# A helical minibinder on the protease AvrRpt2

The surface covered by the binder was a patch of loops and short helical segments on AvrRpt2, a papain-like cysteine protease from Alphaproteobacteria. All structures and binding outcomes described here were computed, not measured.

Target sequence, possibly a single domain: MPNLKYTVPPPIEAVDQGVADLCWLAATTVVYSWKDGRRWTMTEAANRLGVEFIAHQAAGSALSYNELALWRNRGPFGMQHQQCIAANGWDALLRAHGPLITLVDGSGAGEINHAVIVYGIEGDGGAGTTFLSVANGQGGVLQRWSLSDFVSIFEIGPGNDLLFSVLYSQ

Starting 71-residue binder: SFEEVKEIAERVSEKFLSKEDLEIFLKLVKKFPEKYQQWLFENMEDAEKGDSELVGVFIKRFIKKFKHLLQ

A model of the two together, with the target as the first chain:
């Protein structure tokens, strides 16, 4: 495996979601800011997504699984239908599309709990020795997660809709 | 196909899964439609070329998410 080192250009800007369940909006705002080359607010992003998402922002509420397709379409976001992505796959996605919106399940219950942004990769390709750069709306922080840790919570959709993977700017 | 997924999982299990985890995974995969089994095979085959340990991590994630279907 070749050594990997890539961070999406230009640099992303972290967005703090605050105390509400607005990870989906923080992630959207990161992507819009990156694409547009300027800092967006979460309110601007919600306004672009439309009235359903303005209502969600006002309520401070997470998106349900049934609302993810609408969110994707309204972004609009491209989507890669892929599970079990190895290090070189993450590198290729980042190079092709820029920052990647990903969903992770920190609860272990199989529910969609949290959206984060993958914006870089560094390592030798091994699961424990390759790291993803992650922008996390919880605290508006930039983090480094091993690929092994990331895959252990990377969201697999319910039932036969297991093709959900990563979203990105178009 | 189920057999193609099983072959990958067996190779991965030699170093990265317990026999119990392999058995649980294969029981779970059988519960999914053939179209999903084929898609799963293609993703696991591609990932194995890069890192078979990662495939082991993925299988454990899969078990954790779907184990309730065996009850």
């Amino acid at each position: 495996m070749p050594n990997l080192k890539y961070t999406v250009p230009p640099p992303i800007e972290a967005v703090d979601q605050g105390v509400a369940d607005l990870c989906w909006l923080a992630a959207t705002t990161v992507v819009y800011s990156w694409k547009d080359g300027r800092r967006w607010t979460m309110t601007e992003a919600a306004n672009r997504l439309g009235v359903e998402f303005i209502a969600h922002q006002a309520a401070g509420s997470a998106l349900s699984y049934n609302e993810l397709a609408l969110w994707r379409n309204r972004g609009p976001f491209g989507m890669q239908h892929q599970q079990c992505i190895a290090a070189n796959g993450w590198d290729a996605l980042l190079r092709a599309h820029g920052p990647l919106i990903t969903l992770v399940d920190g609860s272990g219950a199989g529910e969609i709990n949290h959206a984060v942004i993958v914006y870089g990769i560094e390592g030798d390709g091994g699961a424990g020795t390759t790291f993803l750069s992650v922008a996390n709306g919880q605290g508006g922080v930039l983090q480094r997660w091993s690929l092994s840790d990331f895959v252990s919570i990377f969201e697999i959709g319910p039932g036969n809709d297991l093709l959900f993977s990563v979203l990105y700017s178009q | 196909s189920f057999e193609e997924v099983k072959e990958i999982a067996e190779r991965v299990s030699e170093k990265f899964l317990s026999k119990e985890d392999l058995e649980i995974f294969l029981k779970l995969v059988k519960k999914f439609p053939e179209k999903y089994q084929q898609w799963l095979f293609e993703n696991m085959e591609d990932a194995e070329k890069g890192d078979s340990e990662l495939v082991g991590v993925f299988i454990k994630r899969f078990i954790k998410k779907f184990k309730h279907l065996l009850q």

Binder helix 3 lay along the target loop H81–C84, while helix 4 covered target residues L147–I156. Each round altered the template, the best design so far, and was compared with it. Substitutions always refer to the binder.

## The hydrophobic patch and its charged rim

Round 1 combined K to A at position 65 with F to P at position 66, and predicted binding was reduced. Both helix 4 residues had packed on target I156, and K65 had formed a salt bridge with E155. No reliable binding mode emerged, perhaps because alanine removed the charge and proline disturbed the helix.

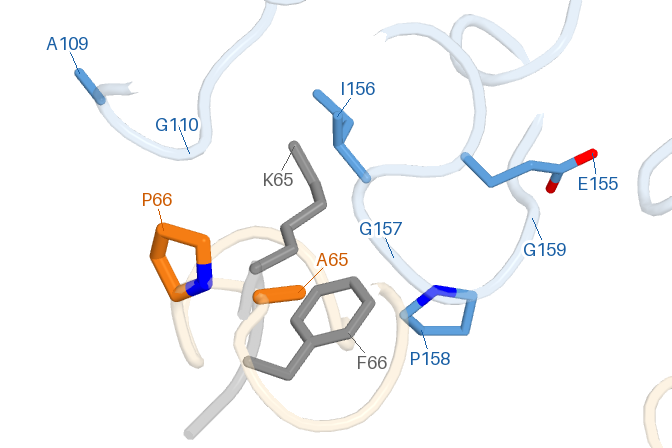
K to A at position 65 and F to P at position 66 near target E155 and I156, with old side chains gray, new ones orange and target residues blue. Throughout, dashed lines are the polar contacts of just the one model drawn; the text follows the consensus of the predictions, so the two can differ.

Round 2 paired W to Y at position 39 with V to N at position 57, for a predicted loss. On helix 3, W39 had rested against target H81–Q83; on helix 4, V57 had covered V151 and S152. The variant's placement was uncertain, though polar asparagine seemed ill suited to facing a valine.

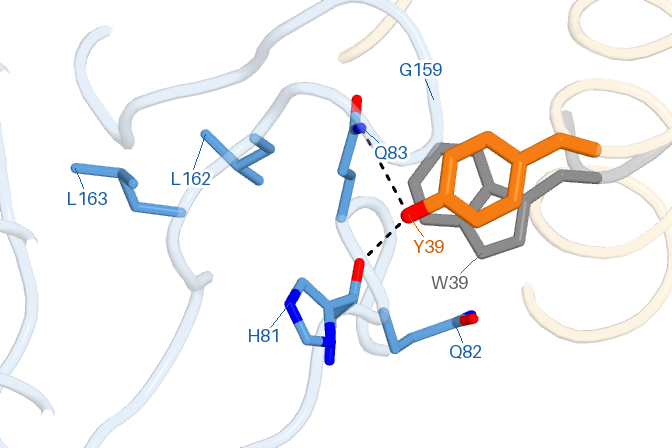
W to Y at position 39 beside target H81, Q82 and Q83.

In round 3, Y to F at position 36 and L to V at position 54 were predicted to diminish binding sharply. Y36 had lacked a steady contact, whereas L54 had nestled among target A86, A127, L147 and V151. Valine may have been too short for that hollow, but the complex could not be modelled reliably.

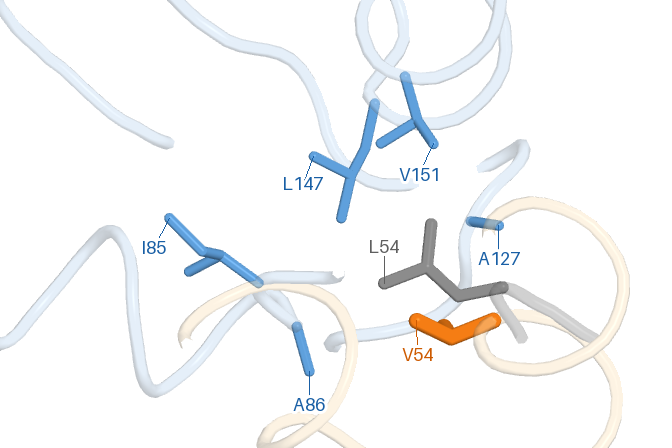
L to V at position 54, overlaid on the template's pose, among target A86, A127, L147 and V151.

With F to H at position 62 and F to I at position 66 in round 4, predicted affinity decreased steeply. F62 had grazed target I156 and F66 had packed against it. No dependable pose remained, suggesting that at least one ring supported the interface or the binder's fold.

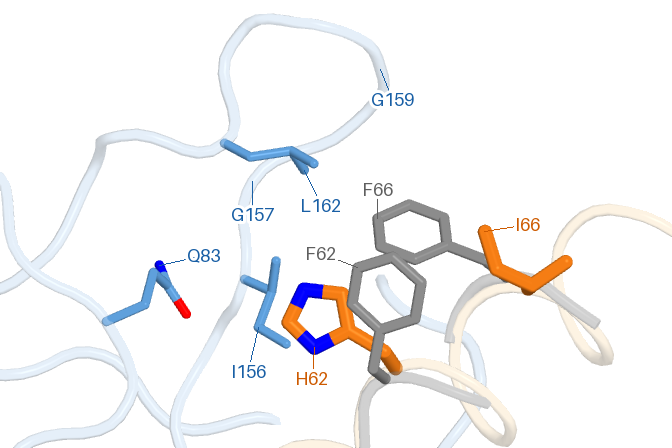
F to H at position 62 and F to I at position 66, overlaid on the template's pose, near target I156.

Round 5, Y to F at position 36 with R to N at position 61, was far inferior by the score. R61 had formed salt bridges with target D105 and E155 and a hydrogen bond to the F154 backbone. Short, neutral asparagine could hardly replace that network, a plausible reason why no convincing complex appeared.

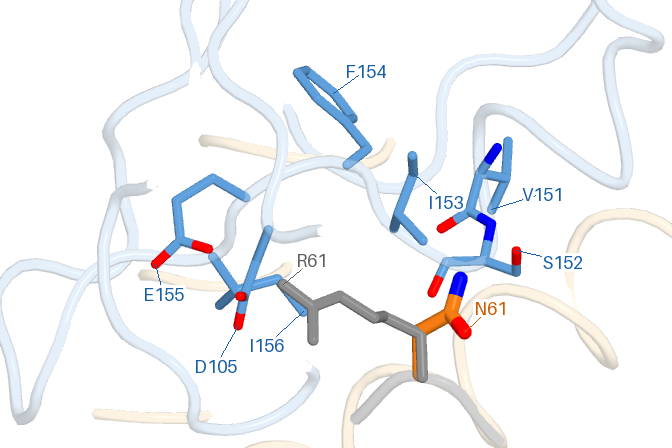
R to N at position 61, overlaid on the template's pose, facing target D105, F154 and E155.

## The two helices and the glutamine loop

Round 6 introduced D to N at position 46 and V to I at position 57, and predicted binding was improved. Position 46 gave up a faint touch on target Q82. The larger I57 kept V151 and S152 and reached S148, while binder V55 met C84. Fuller packing may have helped, although neither substitution was tested alone. This design became the template.

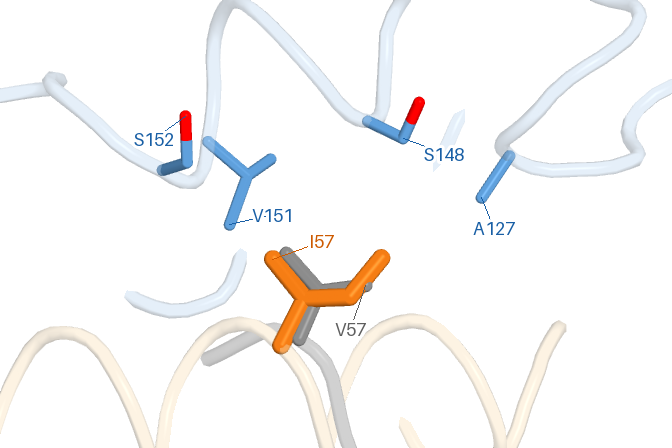
V to I at position 57 against target S148, V151 and S152.

In round 7, Y to M at position 36 and N to S at position 43 gave a predicted loss. Neither residue at position 36 held a steady contact. N43, on helix 3, had hydrogen-bonded to the target Q83 backbone, but serine only brushed the loop.

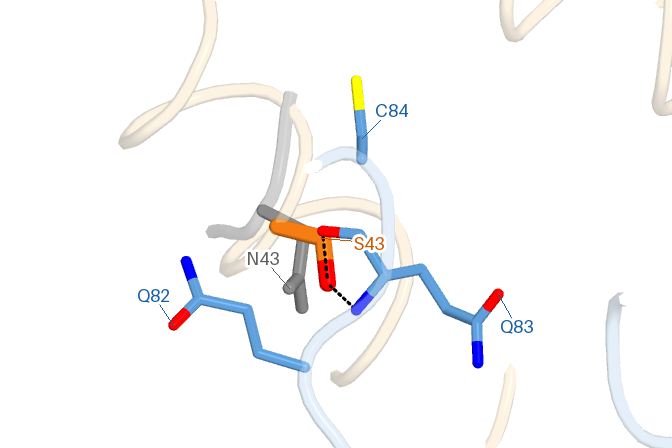
N to S at position 43 beside target Q82, Q83 and C84.

Round 8 joined F to L at position 58 with R to A at position 61, and predicted affinity fell greatly. F58 had spanned target Q83, C84 and I156, linking the two loops. Removing its ring along with the arginine's charge left no trustworthy pose, and the two effects could not be separated.

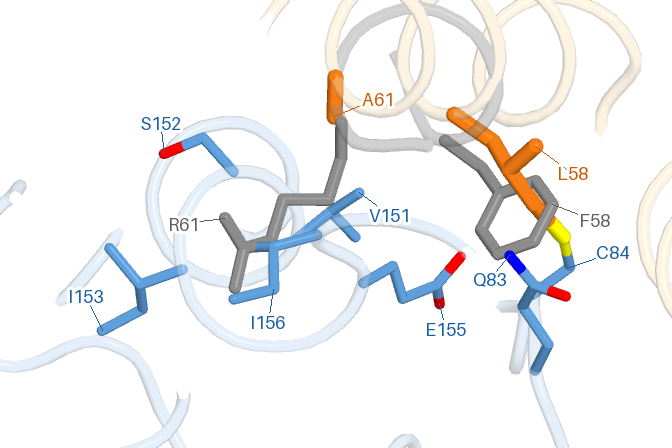
F to L at position 58 and R to A at position 61 near target Q83, C84, E155 and I156.

A to N at position 47 and R to K at position 61, in round 9, brought a large predicted loss. A47 had sat against target C84, where asparagine may have been crowded. Lysine retained the charge but lacked arginine's broad hydrogen-bonding group. Both explanations stayed tentative because the placement was unresolved.

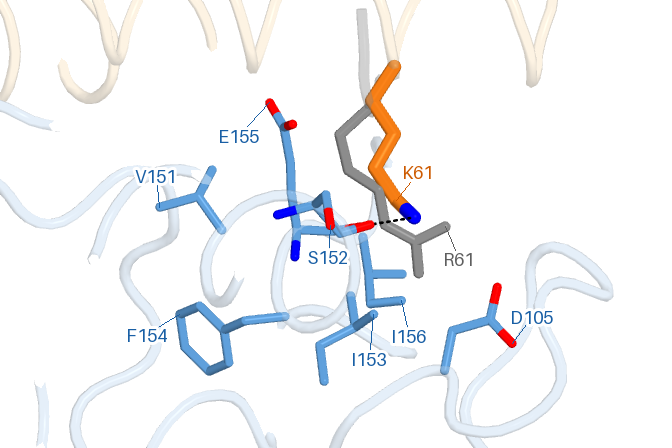
R to K at position 61 opposite target D105, F154 and E155.

Round 10 tested N to S at position 43 alone, and predicted binding was reduced. Serine packed on target Q83 but lost the backbone hydrogen bond, implying that the longer amide was needed to reach it.

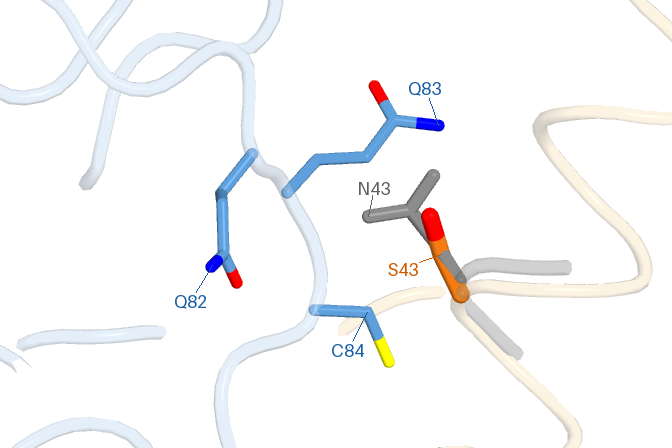
N to S at position 43 along target Q82–C84.

## The ends of helix 3

In round 11, W to H at position 39 and G to E at position 50 were predicted to boost binding. Histidine preserved tryptophan's hydrogen bond to the target H81 backbone, added one to Q83 and touched L162. Glycine had scarcely met the target, whereas E50 packed on A86 and hydrogen-bonded to N88 and the backbones of A87 and N88. Either set of polar contacts could have contributed, and both substitutions entered the template.

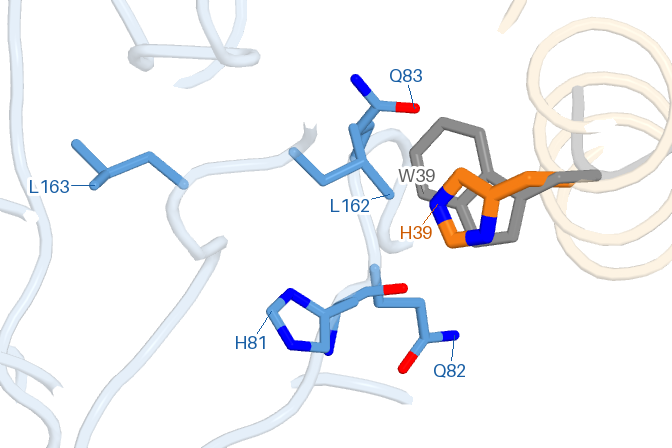
W to H at position 39 near target H81, Q83 and L162.

After E to D at position 50 in round 12, predicted binding was essentially unchanged. The shorter acid lost the backbone bonds and A86 packing but still bonded to target N88, so the extra reach appeared dispensable. The template kept E50.

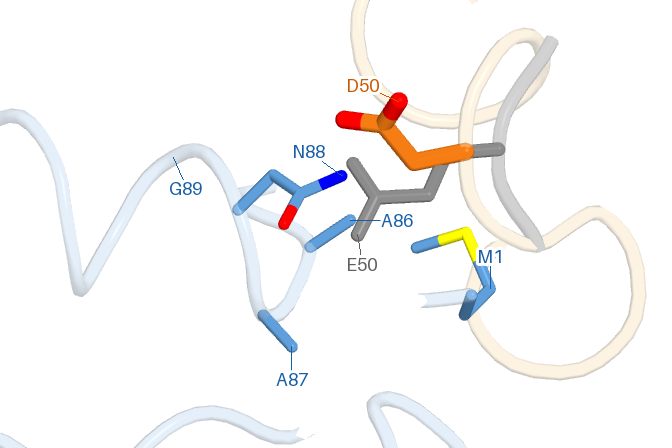
E to D at position 50 beside target A86, A87 and N88.

With L to Y at position 40 in round 13, predicted affinity increased. Leucine had made no steady contact, and tyrosine only skimmed target Q83, G157 and P158. Binder L54 gained I85, while H39 lost its bond to Q83. These small changes did not clearly explain the result. Y40 was carried forward.

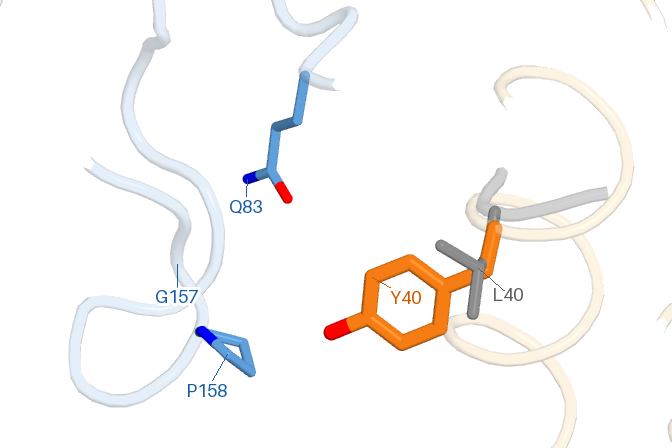
L to Y at position 40 near target Q83, G157 and P158.

## Polar anchors and the seam between them

Round 14, E to M at position 50 with K to Y at position 65, was inferior by the score. Methionine packed on target M1 and N88 without the hydrogen bonds. Tyrosine lay on G110, I156 and G157, but E155 lost its salt bridges to both binder positions 61 and 65. The new packing apparently did not repay the polar losses.

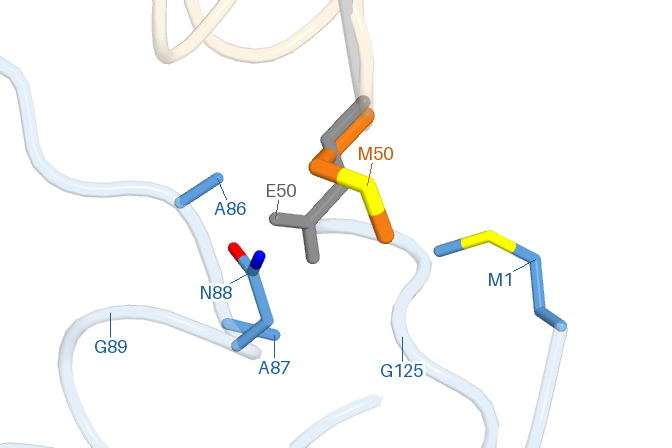
E to M at position 50 near target M1, A87 and N88.

Round 15 made F to L at position 32 and A to V at position 47, and predicted binding was greatly reduced. L32, in a binder loop, newly met target P158, and V47 added A86 to its C84 contact. However, binder E50 lost its bond to A87, and L54 lost I85 and A127. The branched valine may have wedged the surfaces apart, though the leucine could also have been responsible.

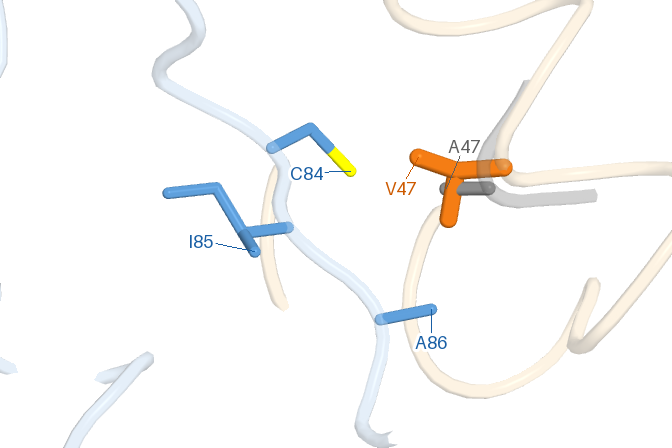
A to V at position 47 against target C84, I85 and A86.

In round 16, D to F at position 51 and R to Y at position 61 produced a severe predicted loss. In the loop between the helices, F51 packed on target A127 in place of a backbone hydrogen bond. Y61 bonded to the S152 backbone but forfeited both salt bridges. Binder H39, N43 and E50 also each lost a backbone bond, suggesting that the disturbance spread along helix 3.

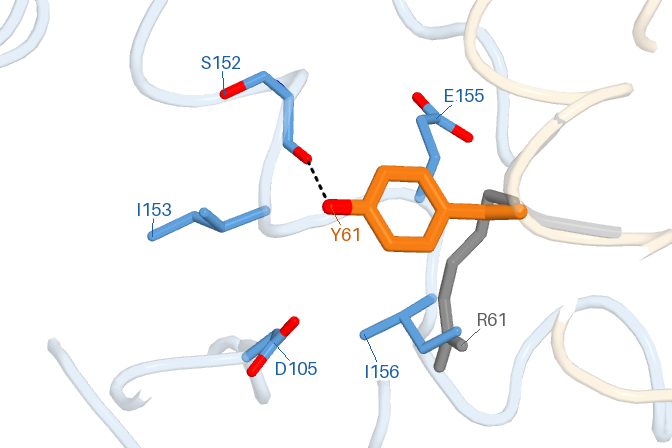
R to Y at position 61, with the old binder overlaid on the new pose, near target D105, S152 and E155.

H to N at position 39, in round 17, was predicted to diminish binding. Asparagine lost the packing and hydrogen bond at target H81, and the binder shifted, with N43 and A47 losing contacts to C84. A ring at this position may have helped hold helix 3 in register.

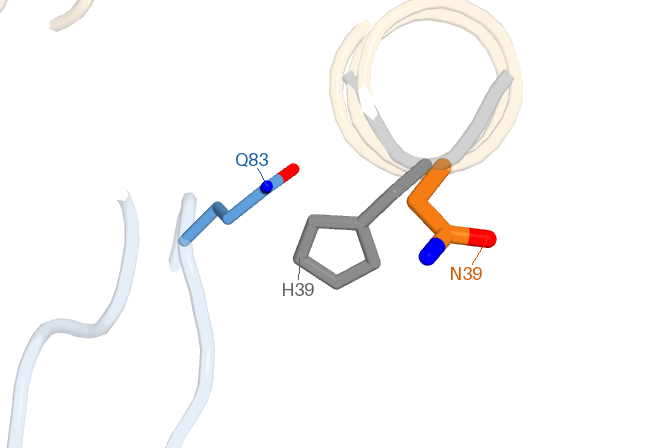
H to N at position 39, with the old binder overlaid on the new pose, near target Q83.

## The assembled interface

The best design came from round 13: SFEEVKEIAERVSEKFLSKEDLEIFLKLVKKFPEKYQQHYFENMENAEKEDSELVGIFIKRFIKKFKHLLQ

It carried H39, Y40, N46, E50 and I57, had a confidently modelled interface, and was far superior to the start by the score.

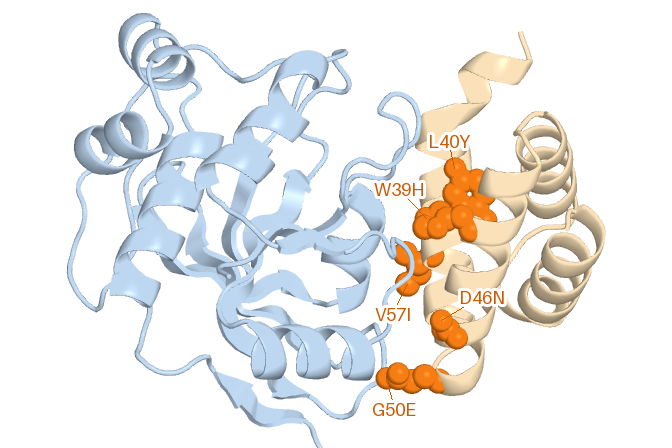
The final complex, with the target pale blue, the binder pale orange and side chains that differ from the start as orange spheres.

The predictions favored a hydrophobic center on binder helix 4: L54 in the hollow by target L147, I57 over V151, and phenylalanines at 58, 62 and 66 around I156. At its rim they favored R61 facing target D105 and E155, supported by K65. Every replacement of R61 accompanied a large predicted loss, although each came with a second substitution.

Along helix 3 and the following loop, the preferred binder residues were a hydrogen-bonding ring at 39, tyrosine at 40, asparagine at 43 for the target Q83 backbone, a small alanine at 47 against C84, either acid at 50 for N88, and aspartate at 51 for the A127 backbone. The predictions disfavored serine at 43 and asparagine at 39. Less certainly, since the evidence came from paired substitutions, they argued against enlarging position 47, shrinking the hydrophobic center, or trading charged anchors for bulk.